# Shaping a nanobody interface against a DUF2185 protein

The starting design is a 112-residue nanobody (VHH) that sits against the DUF2185 domain-containing protein of Sphingobium terrigena mainly through CDR2, with support from CDR1, CDR3 and the framework. All structures and binding outcomes here come from computation, not measurement.

Target sequence: MSWIFDQAPNVACIADRSIMDGRPVLTVAHYEDDHSWAFLDGSLFDPADALVVAMSEVVDRHPDLAEVADLPSGWSATRIAKGQPWLRLKDE

Starting nanobody: EVQLVESGGGLVQAGGSLRLSCVASGIGASVIFMAWYRQPPGNERDWVATIFRRSTSYADSVKGRFTVSRDNAKNTLYLQMNSLEPEDTATYYCWDKLQDIWGQGTLVTVSS

Predicted complex (target, then binder):
């Protein structure tokens, strides 16, 4: 599978600890100001528990993220569960 | 390269207030994912607060007394410290978590 995200595999992103521990990604943000990505489990976000990891560490664990690789900067995507459709919303 | 400079430290009586600033400068500077740590004399650095965009988290020992905020236009992170206690005496550091860069620190001394 080729790499299809706009950030290189070794570029840092923000991830909830839980998704690195195997919980599904339910919220994805692609930030306009720095083009960074955040991959979240959909719960109330606690920045003290968030990790800074390489893009590949998240995407390799969660290959279904390919479904949102085309999410434009300044947008978020949410779903109610793994395997369900993503709802995309423009931030701001 | 990005640099962080803390300011606003000083001597204050117990029960008083101080506001610390952390100014980020240089190409690519931002204050999006930042933390405050403090190092009491003779001790290790302790986590105080973290901010990512609009989300914040605080150590239990400062919750309700300290508030972190930022001004994106000035690339400045703030720590408002109220109801200061002598155990808050420490050098306070800001940390850019995305770039792994620390400031030089600003000393806060709280007298009884």
């Amino acid at each position: 599978m080729s790499w299809i995200f706009d950030q290189a595999p070794n570029v840092a992103c923000i991830a909830d600890r839980s998704i690195m521990d195997g919980r599904p990604v339910l919220t994805v943000a692609h930030y306009e100001d720095d083009h960074s990505w955040a991959f979240l489990d959909g719960s109330l976000f606690d920045p003290a528990d968030a990790l800074v990891v390489a893009m590949s560490e998240v995407v390799d664990r969660h290959p279904d993220l390919a479904e949102v690789a085309d999410l434009p900067s300044g947008w978020s995507a949410t779903r109610i569960a793994k395997g369900q459709p993503w709802l995309r919303l423009k931030d701001e | 390269e990005v640099q962080l400079v803390e300011s606003g430290g000083g001597l204050v009586q117990a029960g008083g207030s101080l506001r610390l600033s952390c100014v980020a400068s240089g190409i690519g500077a931002s204050v999006i994912f930042m933390a405050w740590y403090r190092q009491p004399p003779g001790n290790e650095r302790d986590w105080v607060a973290t901010i990512f965009r609009r989300s914040t988290s605080y150590a239990d020992s400062v919750k309700g007394r300290f508030t972190v905020s930022r001004d994106n236009a000035k690339n400045t992170l703030y720590l408002q410290m109220n109801s200061l206690e002598p155990e808050d005496t420490a050098t306070y550091y800001c940390w850019d978590k995305l770039q792994d860069i620390w400031g030089q620190g600003t000393l806060v001394t709280v007298s009884s």

Numbering is sequential along each chain and follows no antibody scheme. Binder F33 and L98 rest on the target's hydrophobic strand residues I14 and V52, while binder F52 lies against target I14, Y31 and F45. Binder R53 touches target Y31 and forms salt bridges with D33 and D34 in an acidic target loop. Binder W47, T50, S55 and S57 line the target's stretch from F45 to A48, where a loop runs into a helix.

## CDR2 and the surface beneath it

The first design carries F52L and is predicted to bind the target more loosely than the starting nanobody. The phenylalanine ring spans target I14, Y31 and F45, whereas the variant has no reliable pose. Leucine is also hydrophobic, so the loss suggests that a broad, flat shape matters here.

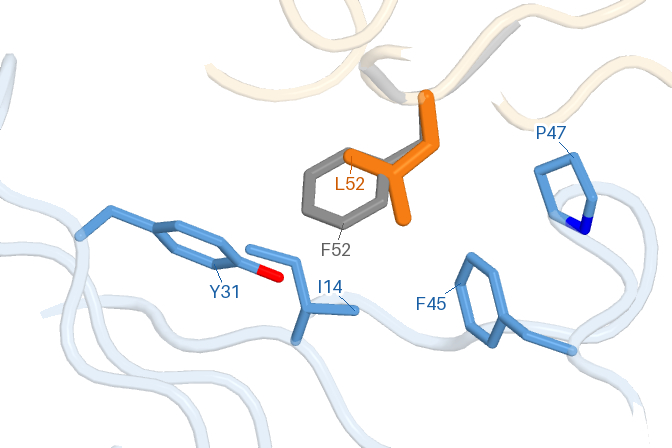
F52L overlaid on the earlier pose near target I14, Y31, F45 and P47, with the old side chain gray, the new one orange and target residues blue. These views use one predicted model apiece and draw its polar contacts as dashes; some don't hold up in repeat predictions, and the text doesn't count them.

Together, I51V, R53H and S57D are likely detrimental to binding relative to the running best. Histidine is shorter than arginine and mostly neutral, a poor partner for target D33 and D34. Aspartate could repel target D46, with which serine forms a hydrogen bond, while binder I51 only grazes target P47. The variant cannot be placed with confidence, and no single substitution can be blamed.

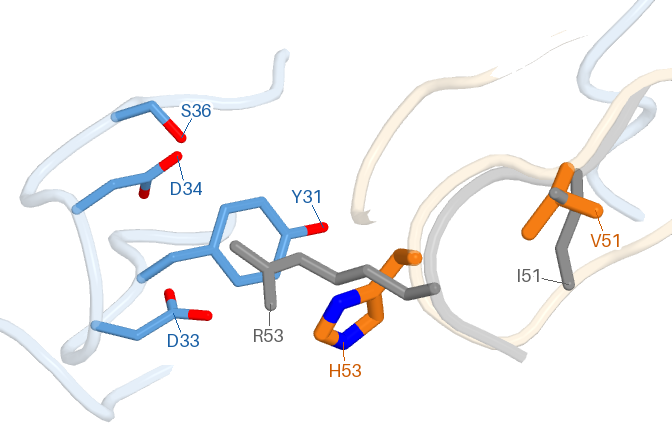
R53H and I51V overlaid on the earlier pose near target Y31, D33, D34 and S36.

The predicted effect of R53M is to weaken binding. Methionine retains a long, flexible side chain that might still lie on target Y31, but it cannot form salt bridges with D33 and D34. The pose becomes uncertain, plausibly because the charge is gone.

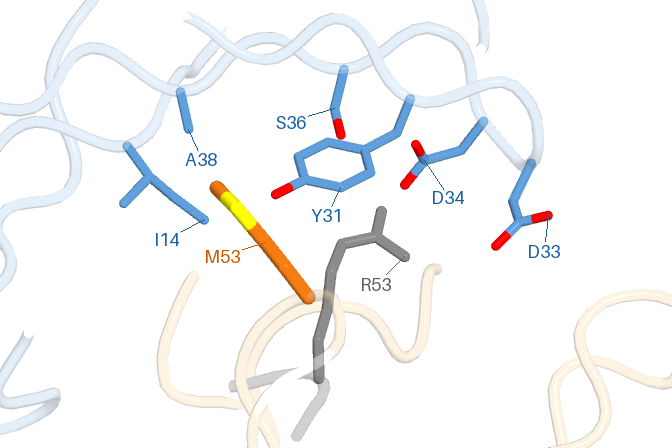
R53M beside target Y31, D33 and D34.

A design combining F33L, T50L and F52M is expected to bind more loosely than the running best. It removes both aromatic rings that meet target I14 and enlarges the residue facing target P47. Lost packing or new crowding could be responsible, but no dependable pose emerges to distinguish them.

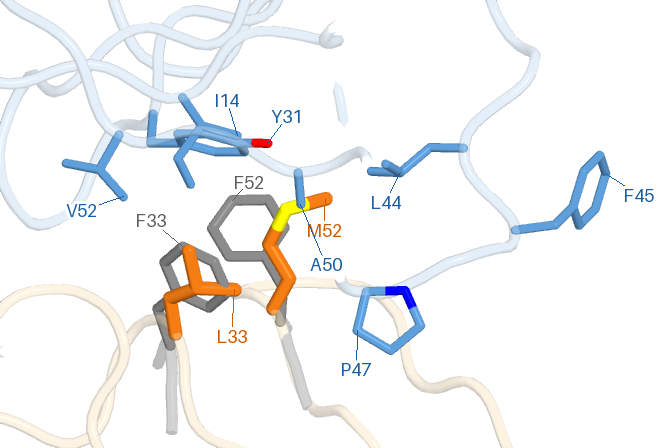
F52M and F33L among target I14, Y31, F45, P47 and V52.

F52R is predicted to be harmful to binding. It puts a flexible, charged side chain where phenylalanine meets the largely nonpolar surface of target I14, Y31 and F45. Burying that charge is probably costly, although the new arrangement is unresolved.

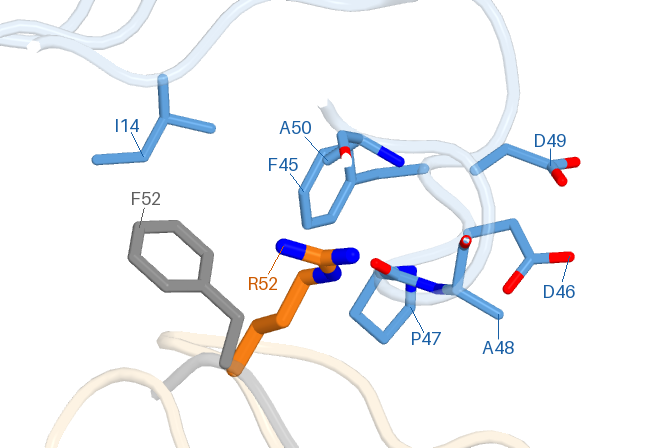
F52R superimposed on the earlier pose near target I14, F45, D46 and P47.

F52M, S55D and S57K together leave computed binding about as it is, and they are not kept. The nanobody adopts a different pose, in which M52 just brushes target V52 and neither D55 nor K57 holds a steady contact. The old contacts of these positions, including the hydrogen bond to target D46, are gone. A similar outcome therefore need not mean that the original interface tolerates the changes.

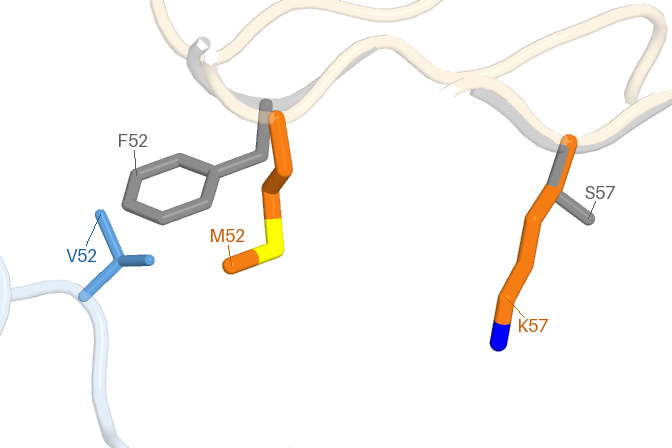
F52M and S57K near target V52, with the old binder laid onto the new pose.

With T50L alone, the nanobody is predicted to hold the target more loosely. Threonine fits against target P47, and the leucine variant has no well-defined pose. The space may suit a compact residue, in which case extra hydrophobic bulk gets in the way.

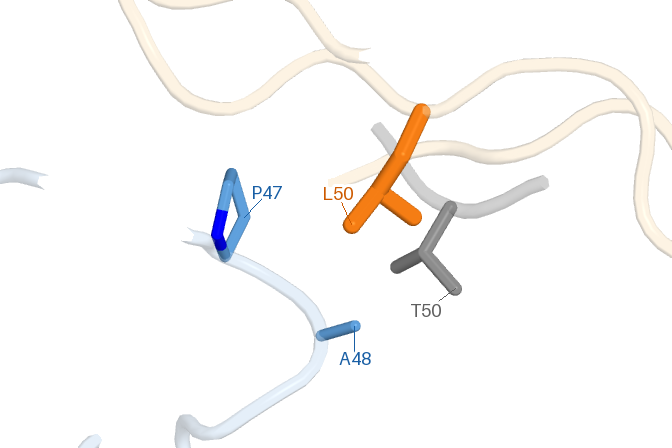
T50L beside target P47 and A48.

The combination of F52T, S57R and K97R is likely unfavorable for binding compared with the running best. It gives up the ring on target I14, Y31 and F45 and the serine that bonds to target D46, and replaces a lysine that scarcely reaches target V52. Arginine could in principle pair with D46, but the pose is too uncertain to show this.

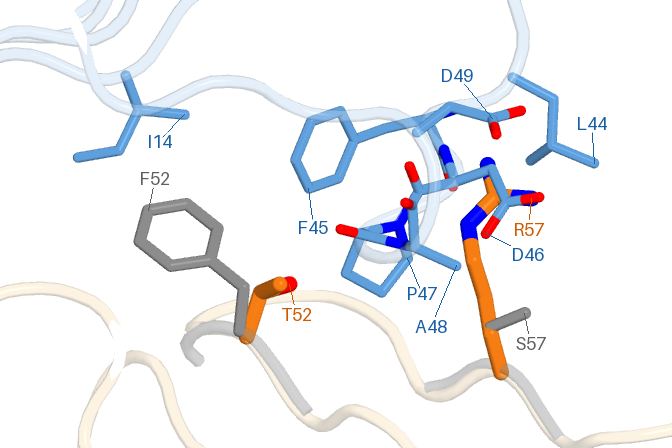
S57R and F52T overlaid on the earlier pose near target I14, F45, D46 and P47.

R53L weakens modelled binding, so the starting design remains the running best. Like methionine, leucine offers target D33 and D34 no complementary charge, and again no convincing pose appears. Both results suggest that hydrophobic contact with target Y31 cannot replace the salt bridges.

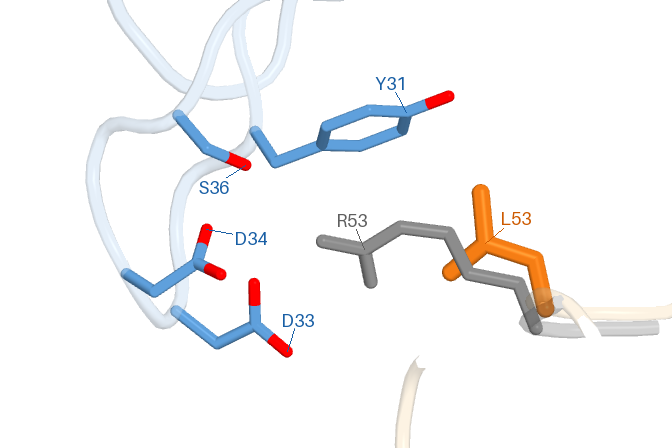
R53L set on the earlier pose near target Y31, D33, D34 and S36.

## The three CDRs around the hydrophobic patch

The design with I32R and S55W is predicted to bind more tightly and becomes the running best. Where isoleucine hardly reaches target D33 and D34, arginine forms salt bridges with both. Tryptophan meets target F45 and P47 as serine did, but offers them a much broader nonpolar face. Elsewhere, binder F33 gains contact with target P47 and A50, and binder K97 forms a hydrogen bond to the backbone of A50. Either substitution, or both, could account for the gain.

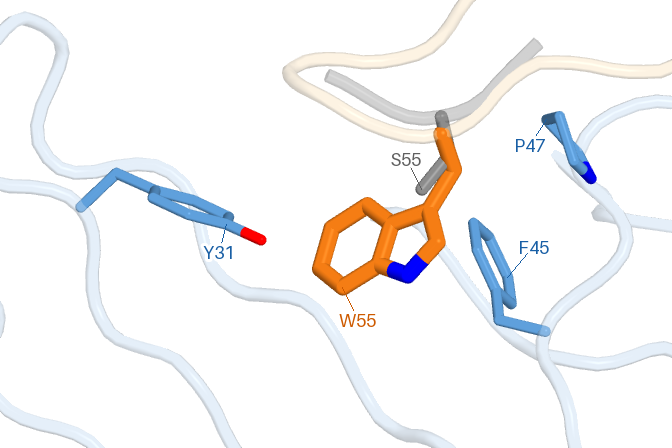
S55W beside target Y31, F45 and P47.

R32L, F33G and L98I are together expected to be strongly detrimental to binding. Leucine forfeits the new salt bridges, glycine removes the side chain covering target I14, P47, A50 and V52, and isoleucine reshapes another contact with V52. A gap at binder position 33 is a plausible cause, but the design has no trustworthy pose and does not isolate it.

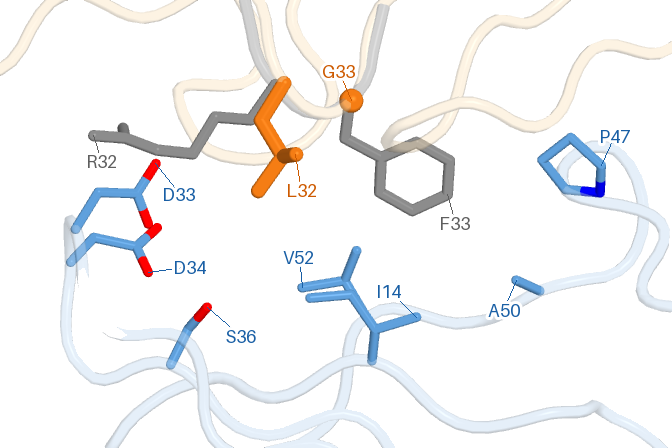
R32L and F33G overlaid on the earlier pose near target I14, D33, D34, A50 and V52.

What F52Y does to predicted binding is strengthen it, and the substitution is carried forward. Tyrosine keeps an aromatic ring against target I14 and F45, although the contacts phenylalanine had with target Y31 and A38 drop away. No hydrogen bond to the target appears for the added hydroxyl, so the contacts do not explain the improvement.

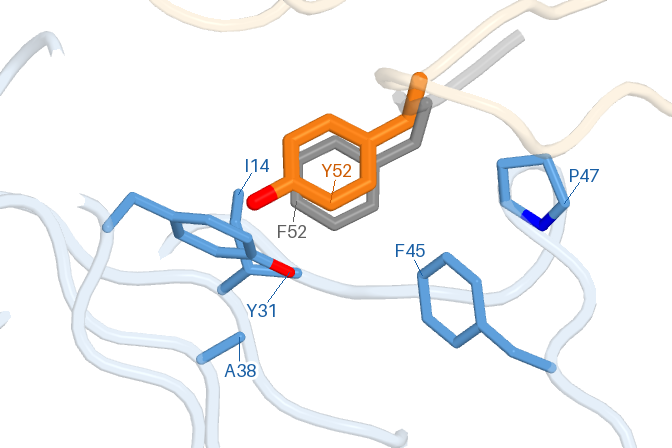
F52Y among target I14, Y31, A38, F45 and P47.

Adding T56V and L98W gives a design computed to bind more tightly still, and both are kept. Leucine rests only on target V52 at this stage, whereas tryptophan spreads across target strand residues A12, C13, I14 and S36. Valine, like threonine, merely skims target P47. The contacts point to the large indole ring, although its effect is not tested separately.

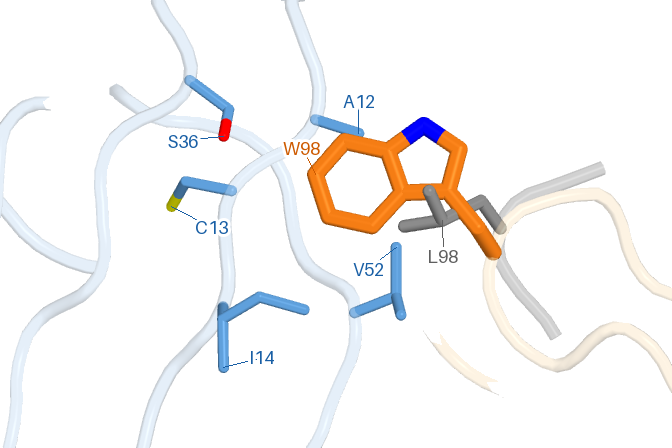
L98W beside target A12, C13, I14, S36 and V52.

## The acidic loop and its neighbors

Relative to this running best, Y52H with R53Y is likely very damaging to binding. Histidine presents a smaller, more polar ring to target I14 and F45, and tyrosine cannot reproduce arginine's salt bridges with target D33 and D34. Both changes may contribute, and the variant's placement is unreliable.

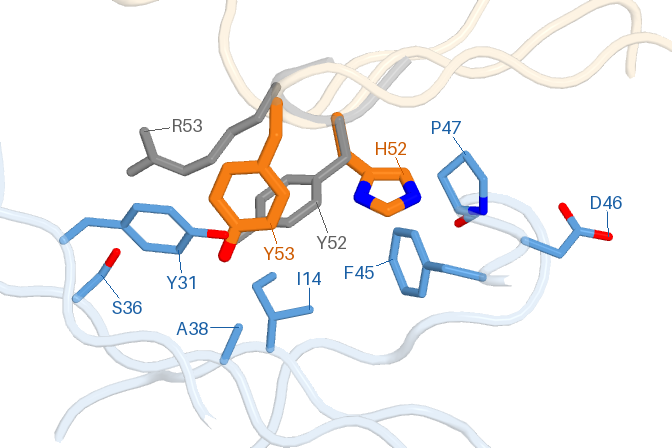
R53Y and Y52H superimposed on the earlier pose near target I14, Y31 and F45.

The expected effect of R32E is to weaken binding greatly. In the running best, binder R32 lies against target D34 and forms a salt bridge with it. Glutamate reverses the charge beside this acidic loop, so repulsion is a reasonable inference, even without a clear pose.

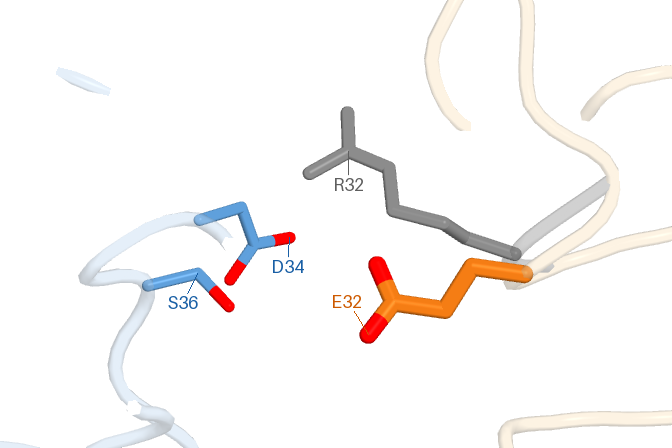
R32E overlaid on the earlier pose near target D34 and S36.

R53M, now made in the current running best, is predicted to make binding far looser. Once more the charge that pairs with target D33 and D34 is removed, and no settled pose results. Evidently neither the added tryptophans nor binder R32 can make up for it.

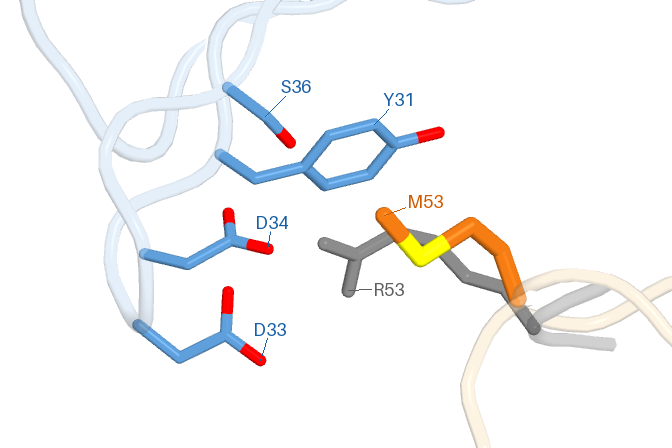
R53M set on the earlier pose near target Y31, D33, D34 and S36.

R32I, Y52L and V56T are jointly predicted to be detrimental to binding. Isoleucine gives up the salt bridge to target D34, and binder K97 loses its hydrogen bond to the backbone of target A50. Leucine still meets target I14 and F45, while threonine remains at the edge of target P47. The result echoes F52L, but the missing ring is only one possible cause.

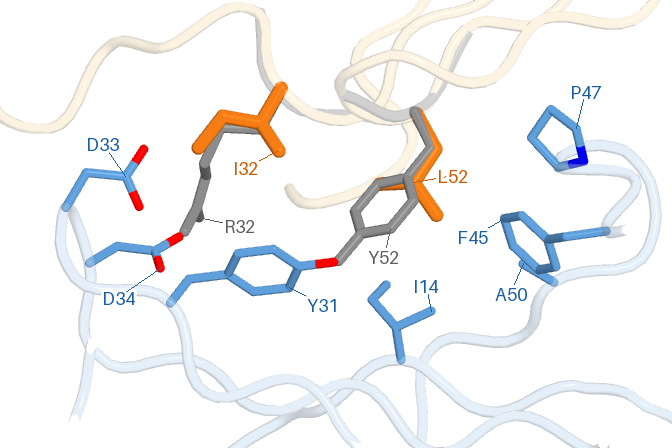
Y52L and R32I among target I14, D33, D34, F45 and A50.

R32Y, Y52F and R53S together sharply weaken computed binding. Both arginines facing the target's acidic loop disappear, and the favorable tyrosine at binder position 52 reverts. The pose is undetermined, but the outcome agrees with every other design that replaces R53.

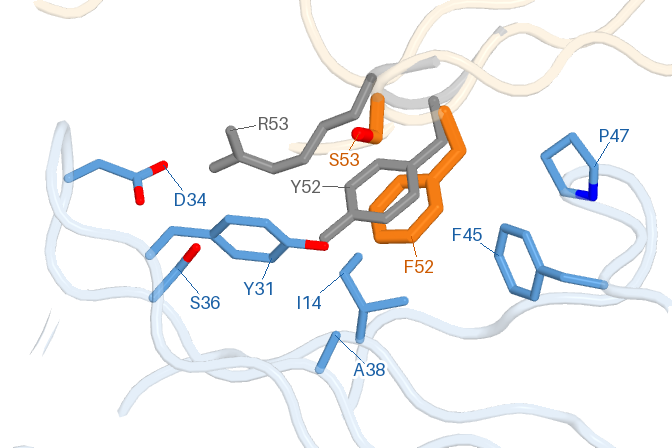
Y52F and R53S overlaid on the earlier pose near target I14, Y31, D34 and F45.

With R32I, F33L and Q99R, the nanobody is predicted to bind more tightly than the running best, and all three are kept. Isoleucine trades the salt bridge with target D34 for a glancing touch. Leucine retains contact with target I14 and A50 but not V52, and neither glutamine nor arginine at binder position 99 engages the target steadily. These contacts do not account for the gain, though they suggest that the R32 salt bridge is dispensable in this setting.

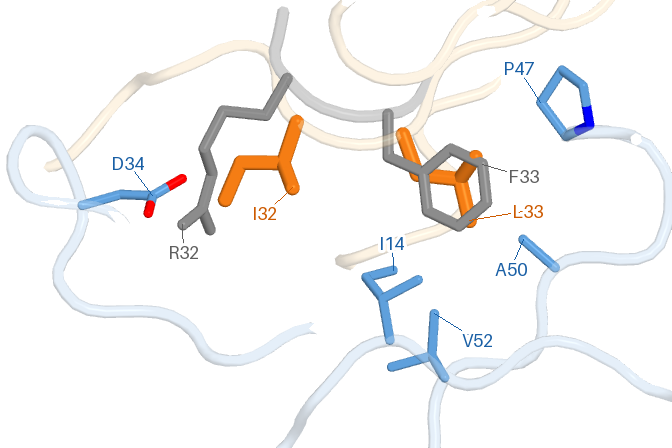
F33L and R32I among target I14, D34, P47, A50 and V52.

## The interface as a whole

This last design is the best overall, with a confidently modelled interface and far stronger predicted binding than the start. It carries F33L, F52Y, S55W, T56V, L98W and Q99R, while position 32 has returned to isoleucine.

Final nanobody: EVQLVESGGGLVQAGGSLRLSCVASGIGASVILMAWYRQPPGNERDWVATIYRRWVSYADSVKGRFTVSRDNAKNTLYLQMNSLEPEDTATYYCWDKWRDIWGQGTLVTVSS

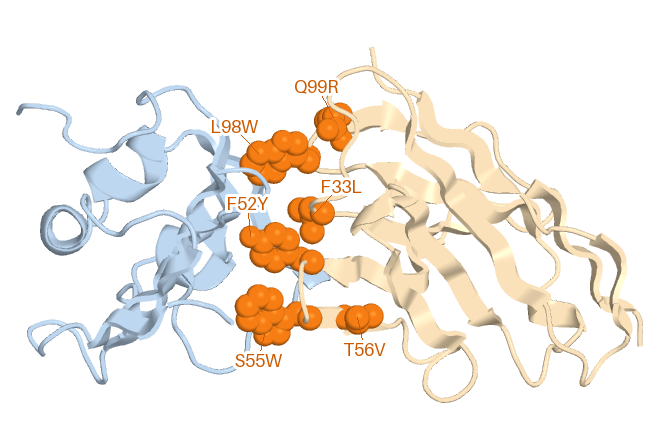
The final complex, with the target pale blue, the binder pale orange and side chains that differ from the start as orange spheres.

The predictions favor a charged anchor beside a broad hydrophobic surface. The anchor is binder R53, paired with target D33 and D34. Next to it, binder position 52 does best with a six-membered aromatic ring on target I14 and F45, tyrosine ahead of phenylalanine. Binder W55 covers target L40, F45 and P47, and binder W98 covers target A12, C13, I14 and V52, although each tryptophan arrives alongside another substitution.

The favored designs also keep leucine or phenylalanine at binder position 33, W47 and a compact T50 against the target's helix, and hydrogen bonds from binder S57 to target D46 and from binder K97 to the backbone of target A50. On the binder, the predictions argue against replacing R53, placing a negative charge at position 32, putting leucine or arginine at position 52, and enlarging T50 to leucine.